User: The target is a DUF3168 domain-containing protein from Micrococcales.

Target sequence: MTVPATSLYTALAERLHAAGVATWNPAGIYTPGQTGITLTVMPAAPDRAVVLTVYDRDEHADPRLTDERVRVQVRVRAAKGRPDSADALAEAVHAVLRAHHVTWSGVAITRVHRRSYLPLGLDSNGRPEVSMNYEVLLP

Starting nanobody, numbered sequentially like the target: QVQLVESGGGLVQPRGSLRLSCAASGFTSRIIIMSWYRQAPGKEREMVSTIIIALDETNYSDSVKGRFTISRDNAKNTVYLHMNSLKPEDTAVYYCNAVTRSGNPWGQGTQVTVSS

Computed backbone of the complex, before any changes:
Amino acid sequence: MTVPATSLYTALAERLHAAGVATWNPAGIYTPGQTGITLTVMPAAPDRAVVLTVYDRDEHADPRLTDERVRVQVRVRAAKGRPDSADALAEAVHAVLRAHHVTWSGVAITRVHRRSYLPLGLDSNGRPEVSMNYEVLLP
Amino acid sequence: QVQLVESGGGLVQPRGSLRLSCAASGFTSRIIIMSWYRQAPGKEREMVSTIIIALDETNYSDSVKGRFTISRDNAKNTVYLHMNSLKPEDTAVYYCNAVTRSGNPWGQGTQVTVSS
């Protein structure tokens, strides 16, 4: 049985929240001082955000086998003013998400491995962004 | 590898204050995140406060927000937890944690007891 995308999103978001590097609120409501975790869509606010997007799943052809590779984009946006602040936020997020043989929020994960790092420059409000792509290997 | 030593725990009366210290040593990797966690008897360890070192950005659990402050002394490679308006519910072993590229060491813990 494959892991639902909603379960994987919850596992990643709650892991970041428990480590204190970003805030997860399933209702999607954040104060301006928070680093808000959102799914699939970069929010207008707060200024600091971590956006999780499952964009590919490489599932077994046999439905009785559950191992799969899931590709997750993690976009980070920092507040304007410091050109390297998105890199620093990305580094903290990465340090929390990289993992081998963990269980997060009931989801067993063999590995979380960063495959790419792409600075995206500033958005229209001068806020820097970085995109990181992860491979998540599920047993 | 980084080693962490907590100090400053003790017995304190309600509404009292206490400052915990966590001294980091043994530099083999840069510290990315420093955190305080606590564990009360029969409960799971929970995050109390976190600082992302490069950003100097702090975060607090809802249960301590407004009462506790995390700070650091760059010259001494030490983080502090300033605890004000203490309540019996704050009684726990407090642990320091660091996140680095090479490992996530924990301190041994320091007991904080707030008399009821």

All structures and effects on binding here are computed, not measured.

The first trial is A54V, in the nanobody's CDR2. What happens?

Model: The modelled interaction gets much weaker, so the starting design remains the parent. A54 hydrogen-bonds through its backbone to the target's R82. Valine keeps that bond and adds packing against the target's A88, so the contacts alone don't explain the loss. A branched side chain may be too bulky this close to the helix.

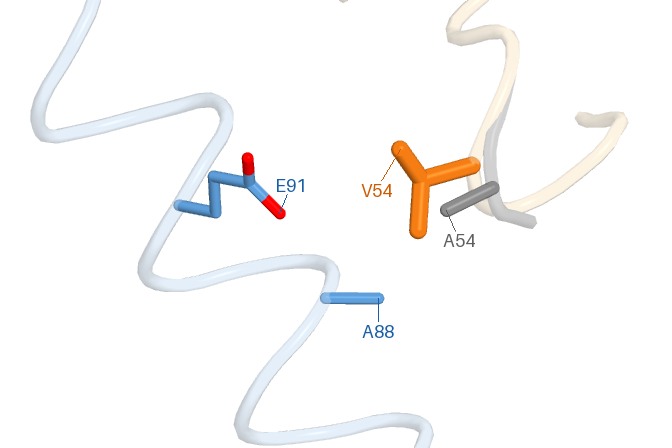
A54V beside the target's A88 and E91, with the old side chain gray, the new one orange and target residues blue. Each close-up shows one of several predicted models, with close polar atoms joined by dashes; the text follows the consensus of the predictions, so the two can differ.

User: What about A54D at the same spot?

Model: It is predicted to be very harmful too. The backbone bond to R82 survives, but aspartate puts a negative charge near the target's E91, and the nanobody's framework residue Y37 loses its hydrogen bond to the backbone of target A18. Repulsion may contribute, though both results suggest a need for something small. A54 stays.

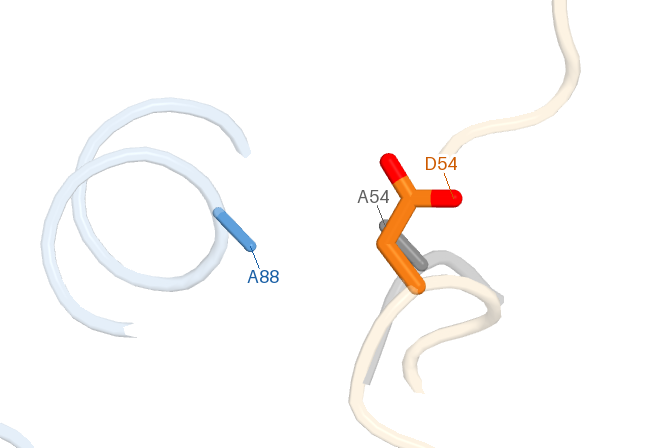
A54D with the target's A88.

User: How does I33Y in CDR1 fare?

Model: It is predicted to be harmless, with no real gain, so I33 stays. Isoleucine rests against the target's V21 and A92, and tyrosine extends that contact to V96. Meanwhile the nanobody's V99 loses touch with target A95, so the gain and loss may cancel.

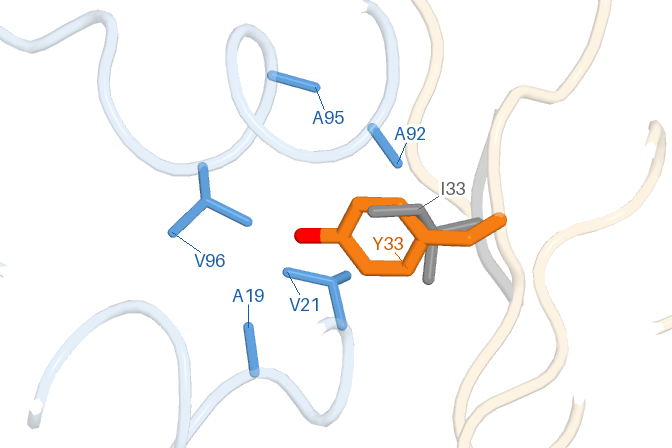
I33Y among the target's A19, V21, A92, A95 and V96.

User: And V99Y in CDR3?

Model: This is a better predicted binder, and it becomes the parent. Valine only packs against the target's A95. Tyrosine covers both A95 and V96 and hydrogen-bonds to target R15. Its ring probably suits the small nonpolar side chains on the helix, while its hydroxyl can reach a polar partner beyond them.

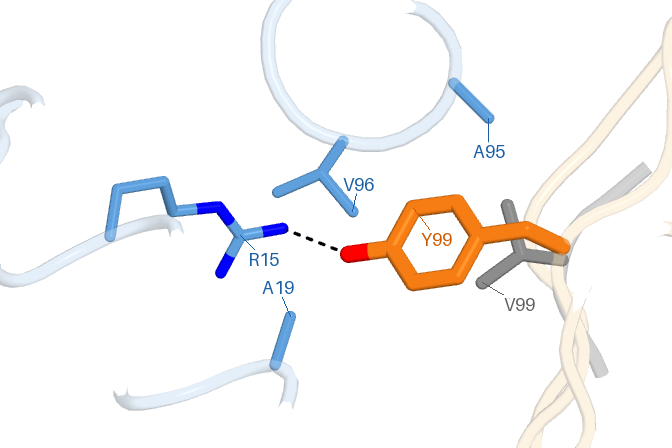
V99Y with the target's R15, A19, A95 and V96.

User: With Y99 in place, what does S102D do?

Model: The modelled interaction is essentially unchanged. Neither serine nor aspartate at this CDR3 position makes lasting contact with the target, so the new charge appears to have no partner. The parent keeps S102.

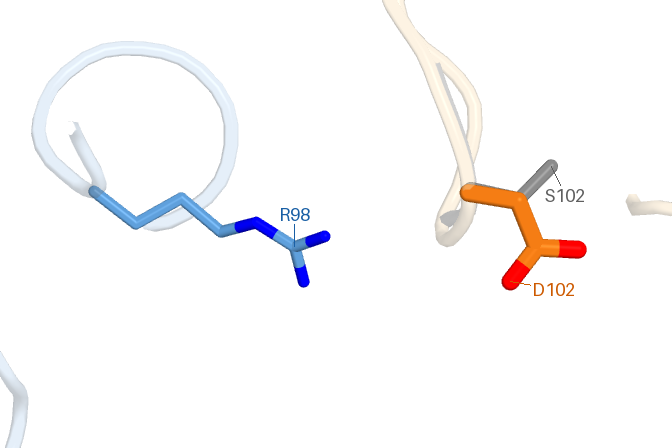
S102D with the target's R98.

User: Back in CDR2, what comes of L55Q?

Model: The variant is a far poorer predicted binder and is dropped. L55 lies against the target's S85, A88 and L89, a largely nonpolar stretch of helix. With glutamine, the prediction settles on no reliable binding arrangement, so its contacts cannot be described. A polar amide is probably a poor replacement for leucine's hydrocarbon on this surface.

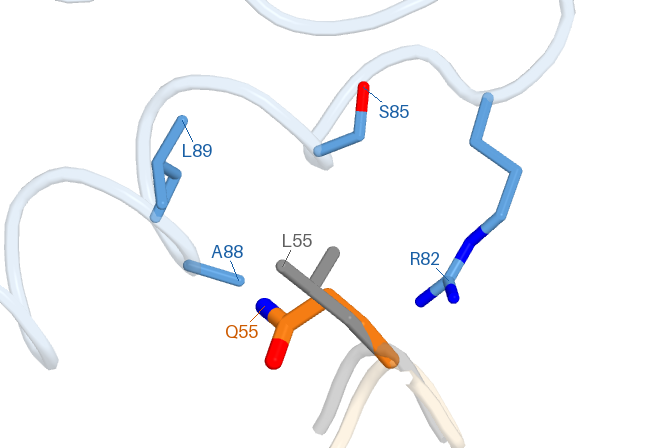
L55Q laid onto the parent's pose, with the target's R82, S85, A88 and L89.

User: What is the effect of R30A in CDR1?

Model: Predicted binding holds about level, and R30 stays. Arginine forms a salt bridge with the target's E91, whereas alanine makes no consistent contact. The bridge evidently adds little, perhaps because water competes well for charged groups at a protein's surface.

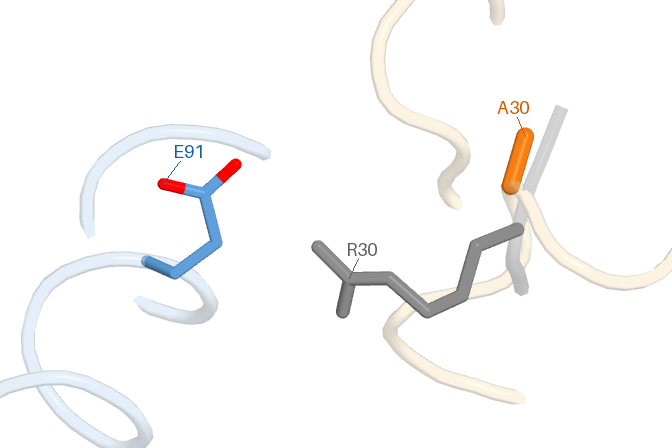
R30A with the target's E91.

User: What about T100H in CDR3?

Model: That substitution is predicted to be neutral and is not kept. Although it sits next to the nanobody's Y99, neither threonine nor histidine engages the target consistently. Neighbouring side chains in a chain often point in different directions.

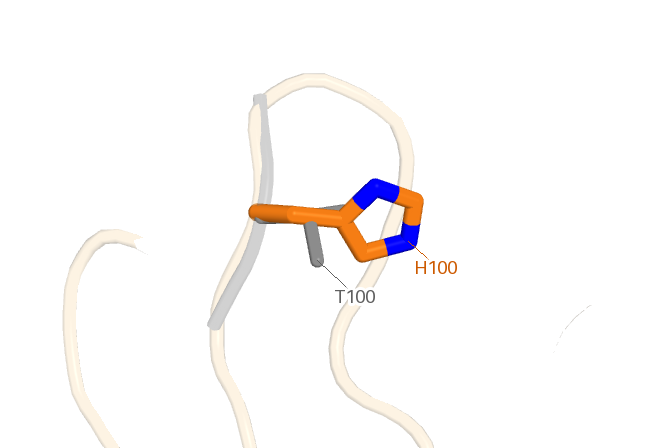
T100H, with no target residue near enough to draw.

User: E57R reverses a charge in CDR2. How does that turn out?

Model: The modelled interaction stays about as strong, so the parent keeps E57. Glutamate packs against the target's R48, on a strand, and forms a salt bridge with it. Arginine retains the packing but brings like charges together, while adding hydrogen bonds to target T35 and the backbone of target G33. Those bonds may offset the repulsion, or the salt bridge may be worth little.

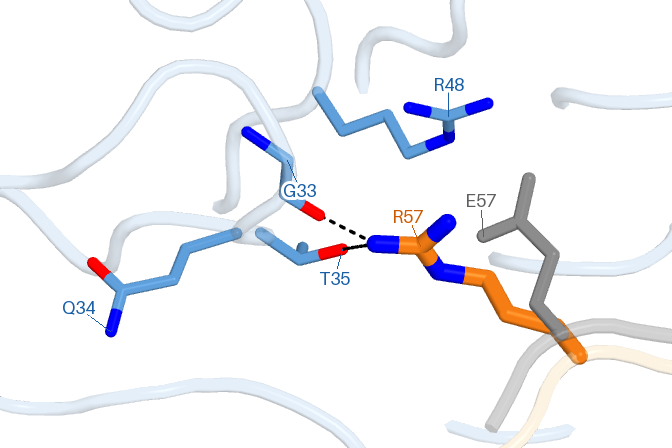
E57R with the target's G33, Q34, T35 and R48.

User: What does T100W do?

Model: It is predicted to be harmless but no help, and T100 stays. Even tryptophan finds no stable contact with the target from here. Together with histidine, it suggests that this side chain lies outside the interface, where extra bulk earns nothing.

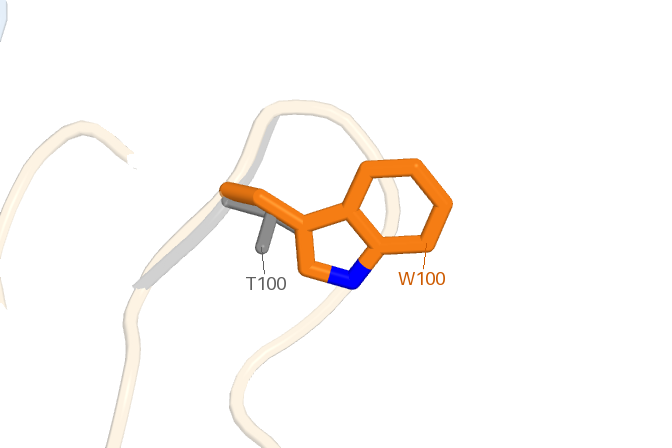
T100W, with no target residue within drawing range.

User: And if the substitution is Y99N?

Model: The modelled interaction weakens sharply, so Y99 stays. Asparagine only grazes the target's A95, giving up tyrosine's packing on V96 and its hydrogen bond to R15. The nanobody's T100 gains a backbone hydrogen bond to target R98, but that does not compensate. Asparagine seems too short and polar to cover this patch.

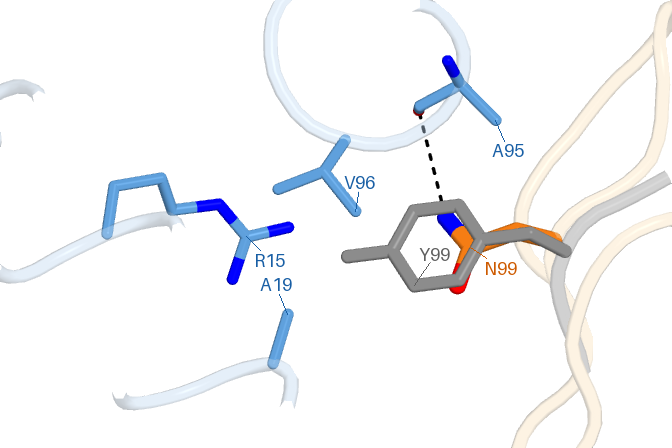
Y99N with the target's R15, A19, A95 and V96.

User: How about a nonpolar residue there, Y99L?

Model: That is also a much poorer predicted binder, and the parent stands. Leucine still packs on the target's A95 and V96 but cannot hydrogen-bond to R15. The nanobody's T50 also shifts its hydrogen bond from the backbone of target A19 to that of G20. Since valine, asparagine and leucine all trail tyrosine, its combination of a broad ring and a far-reaching hydroxyl probably matters.

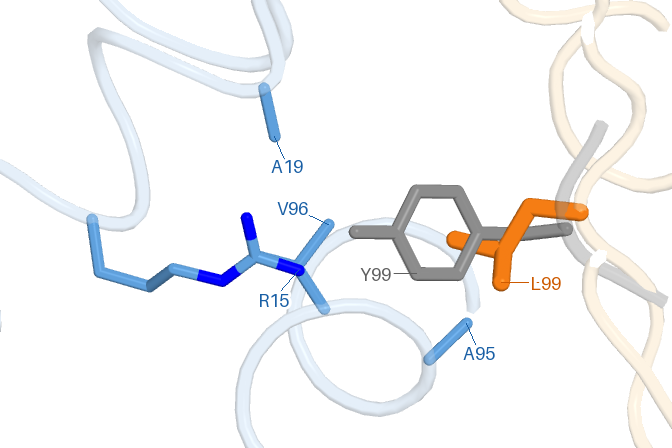
Y99L with the target's R15, A19, A95 and V96.

User: Further along CDR3, what happens with N104Y?

Model: It is predicted to be harmful, so N104 stays. Asparagine just brushes the target's R15, and tyrosine has no persistent contact with the target. So small a change in contacts does not readily explain the result, though an effect on the loop's shape is possible.

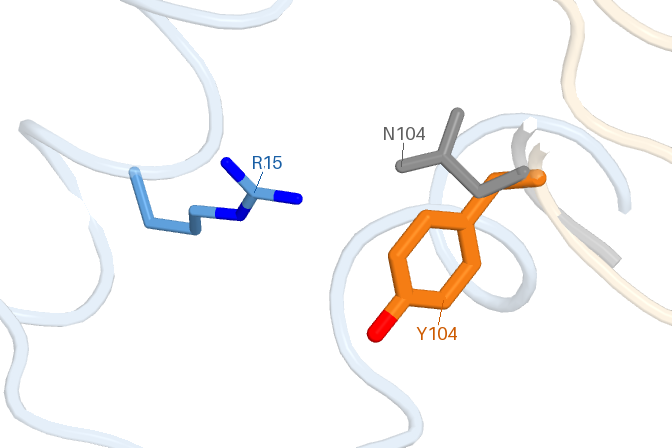
N104Y with the target's R15.

User: What about R101S, in the same loop?

Model: There is no appreciable change in the modelled interaction, and R101 stays. In the parent it forms a salt bridge with the target's E91 and hydrogen-bonds through its backbone to target R98. Serine loses the bridge and keeps the backbone bond. As with R30A, giving up a charge pair with E91 seems to cost little, although neither trial removes both arginines.

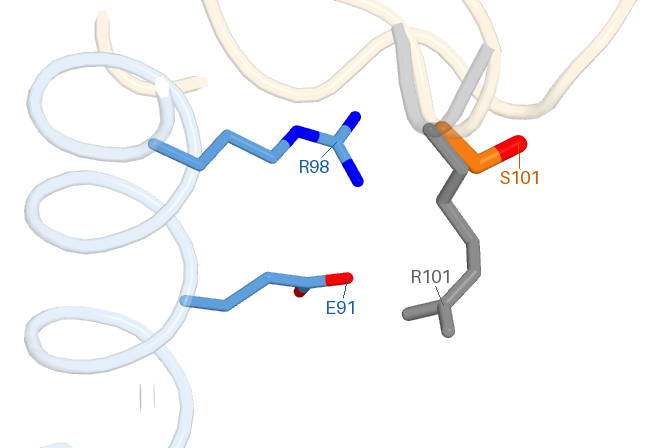
R101S with the target's E91 and R98.

User: How does L55N compare with the parent?

Model: It is predicted to be strongly harmful and is not kept. Leucine's fit against the target's S85, A88 and L89 gives way to a complex too uncertain to interpret. Asparagine is close to leucine in size and branching, which points to polarity as the likely problem, in line with glutamine.

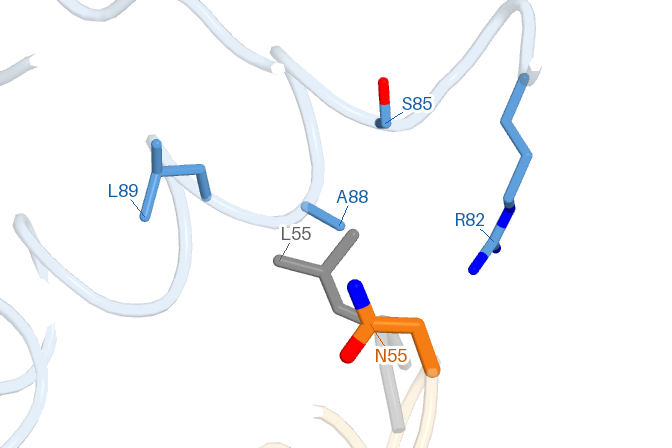
L55N superimposed on the parent's pose, with the target's R82, S85, A88 and L89.

User: And L55F?

Model: The modelled interaction gets far weaker here as well, so L55 stays. Phenylalanine touches the target's S85 and A88 but misses L89. Nearby, the nanobody's I52 comes away from target V21, and its A54 loses the backbone bond to target R82. The rigid ring seems to displace CDR2, suggesting that this site needs leucine's shape as well as its nonpolar character.

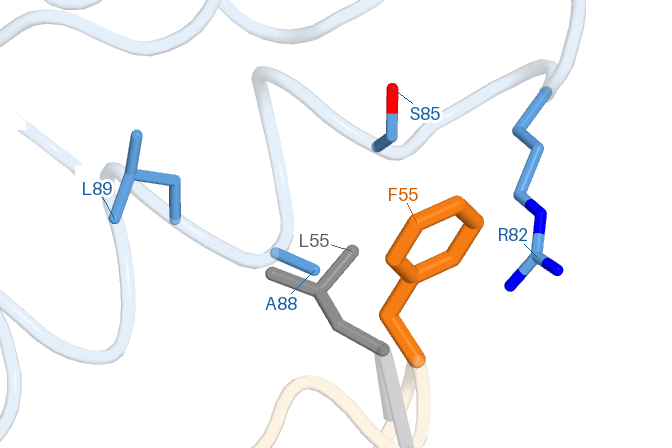
L55F with the target's R82, S85, A88 and L89.

User: What does E57L do?

Model: This substitution is predicted to be helpful, and the variant becomes the parent. Leucine gives up glutamate's salt bridge with the target's R48 but still packs against that residue. Arginine has a hydrocarbon stretch below its charged tip, and leucine may cover it without the cost of pulling a charge out of water. That would also fit glutamate and arginine performing alike at position 57.

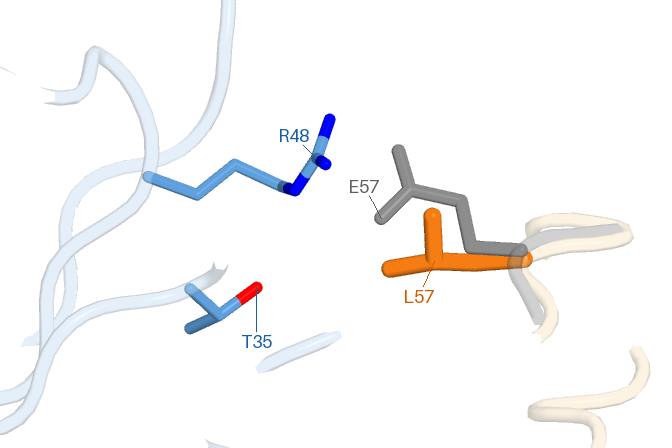
E57L with the target's T35 and R48.

User: On that parent, what about I32R in CDR1?

Model: It makes a poorer predicted binder, so I32 stays. Isoleucine lies across the target's E91, A92 and A95, while arginine holds on to A95 alone and forms no salt bridge with E91. The nanobody's R30 also loses its own bridge to E91, and its Y99 gains packing on target A19. Since R30A is tolerated, the lost packing at position 32 is the likelier cause.

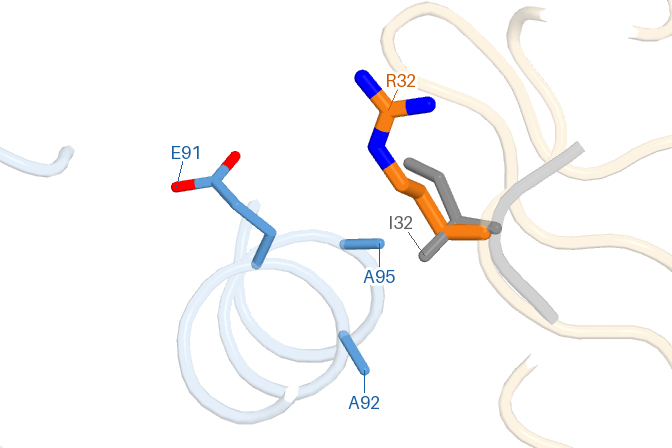
I32R with the target's E91, A92 and A95.

User: Which design comes out best overall?

Model: The one carrying E57L/V99Y. It is a far better predicted binder than the starting nanobody, and its interface is modelled with confidence.

Final sequence: QVQLVESGGGLVQPRGSLRLSCAASGFTSRIIIMSWYRQAPGKEREMVSTIIIALDLTNYSDSVKGRFTISRDNAKNTVYLHMNSLKPEDTAVYYCNAYTRSGNPWGQGTQVTVSS

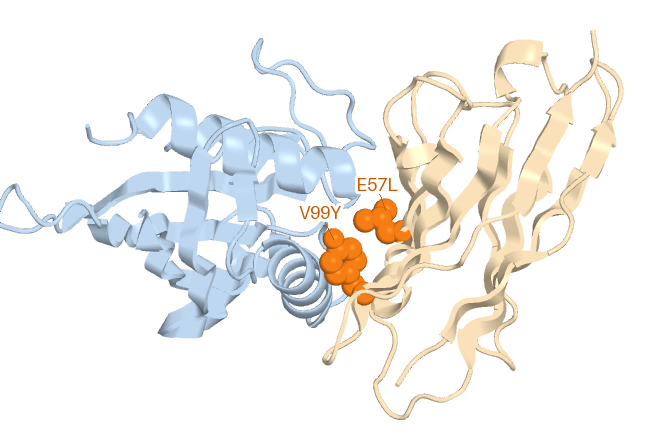
The whole final complex, with the target pale blue, the nanobody pale orange and the substituted side chains L57 and Y99 as orange spheres.

User: So what does this target want from a binder?

Model: The predictions favor well-fitted, mostly nonpolar side chains along the target's helical surface from S85 to V96. On the nanobody, that means leucine at 55 against target S85, A88 and L89, with a small alanine beside it at 54. Isoleucine suits 32, and either isoleucine or tyrosine suits 33. At 99 they favor tyrosine, which covers target A95 and V96 while hydrogen-bonding to R15. At 57, leucine against target R48 is preferred to either charged residue tried.

The nanobody's Y37, T50 and N59 hydrogen-bond to the target backbone from A18 to G20, while its M47 packs on target G20 and its I52 on target V21 and A92. These contacts are part of the modelled interface, but no trial tests their importance directly.

The predictions disfavor valine or aspartate at nanobody position 54, amides or phenylalanine at 55, smaller replacements for Y99, arginine at 32 and tyrosine at 104. They show little return from the substitutions tried at 100 and 102, or from any single salt bridge to the target's E91 or R48.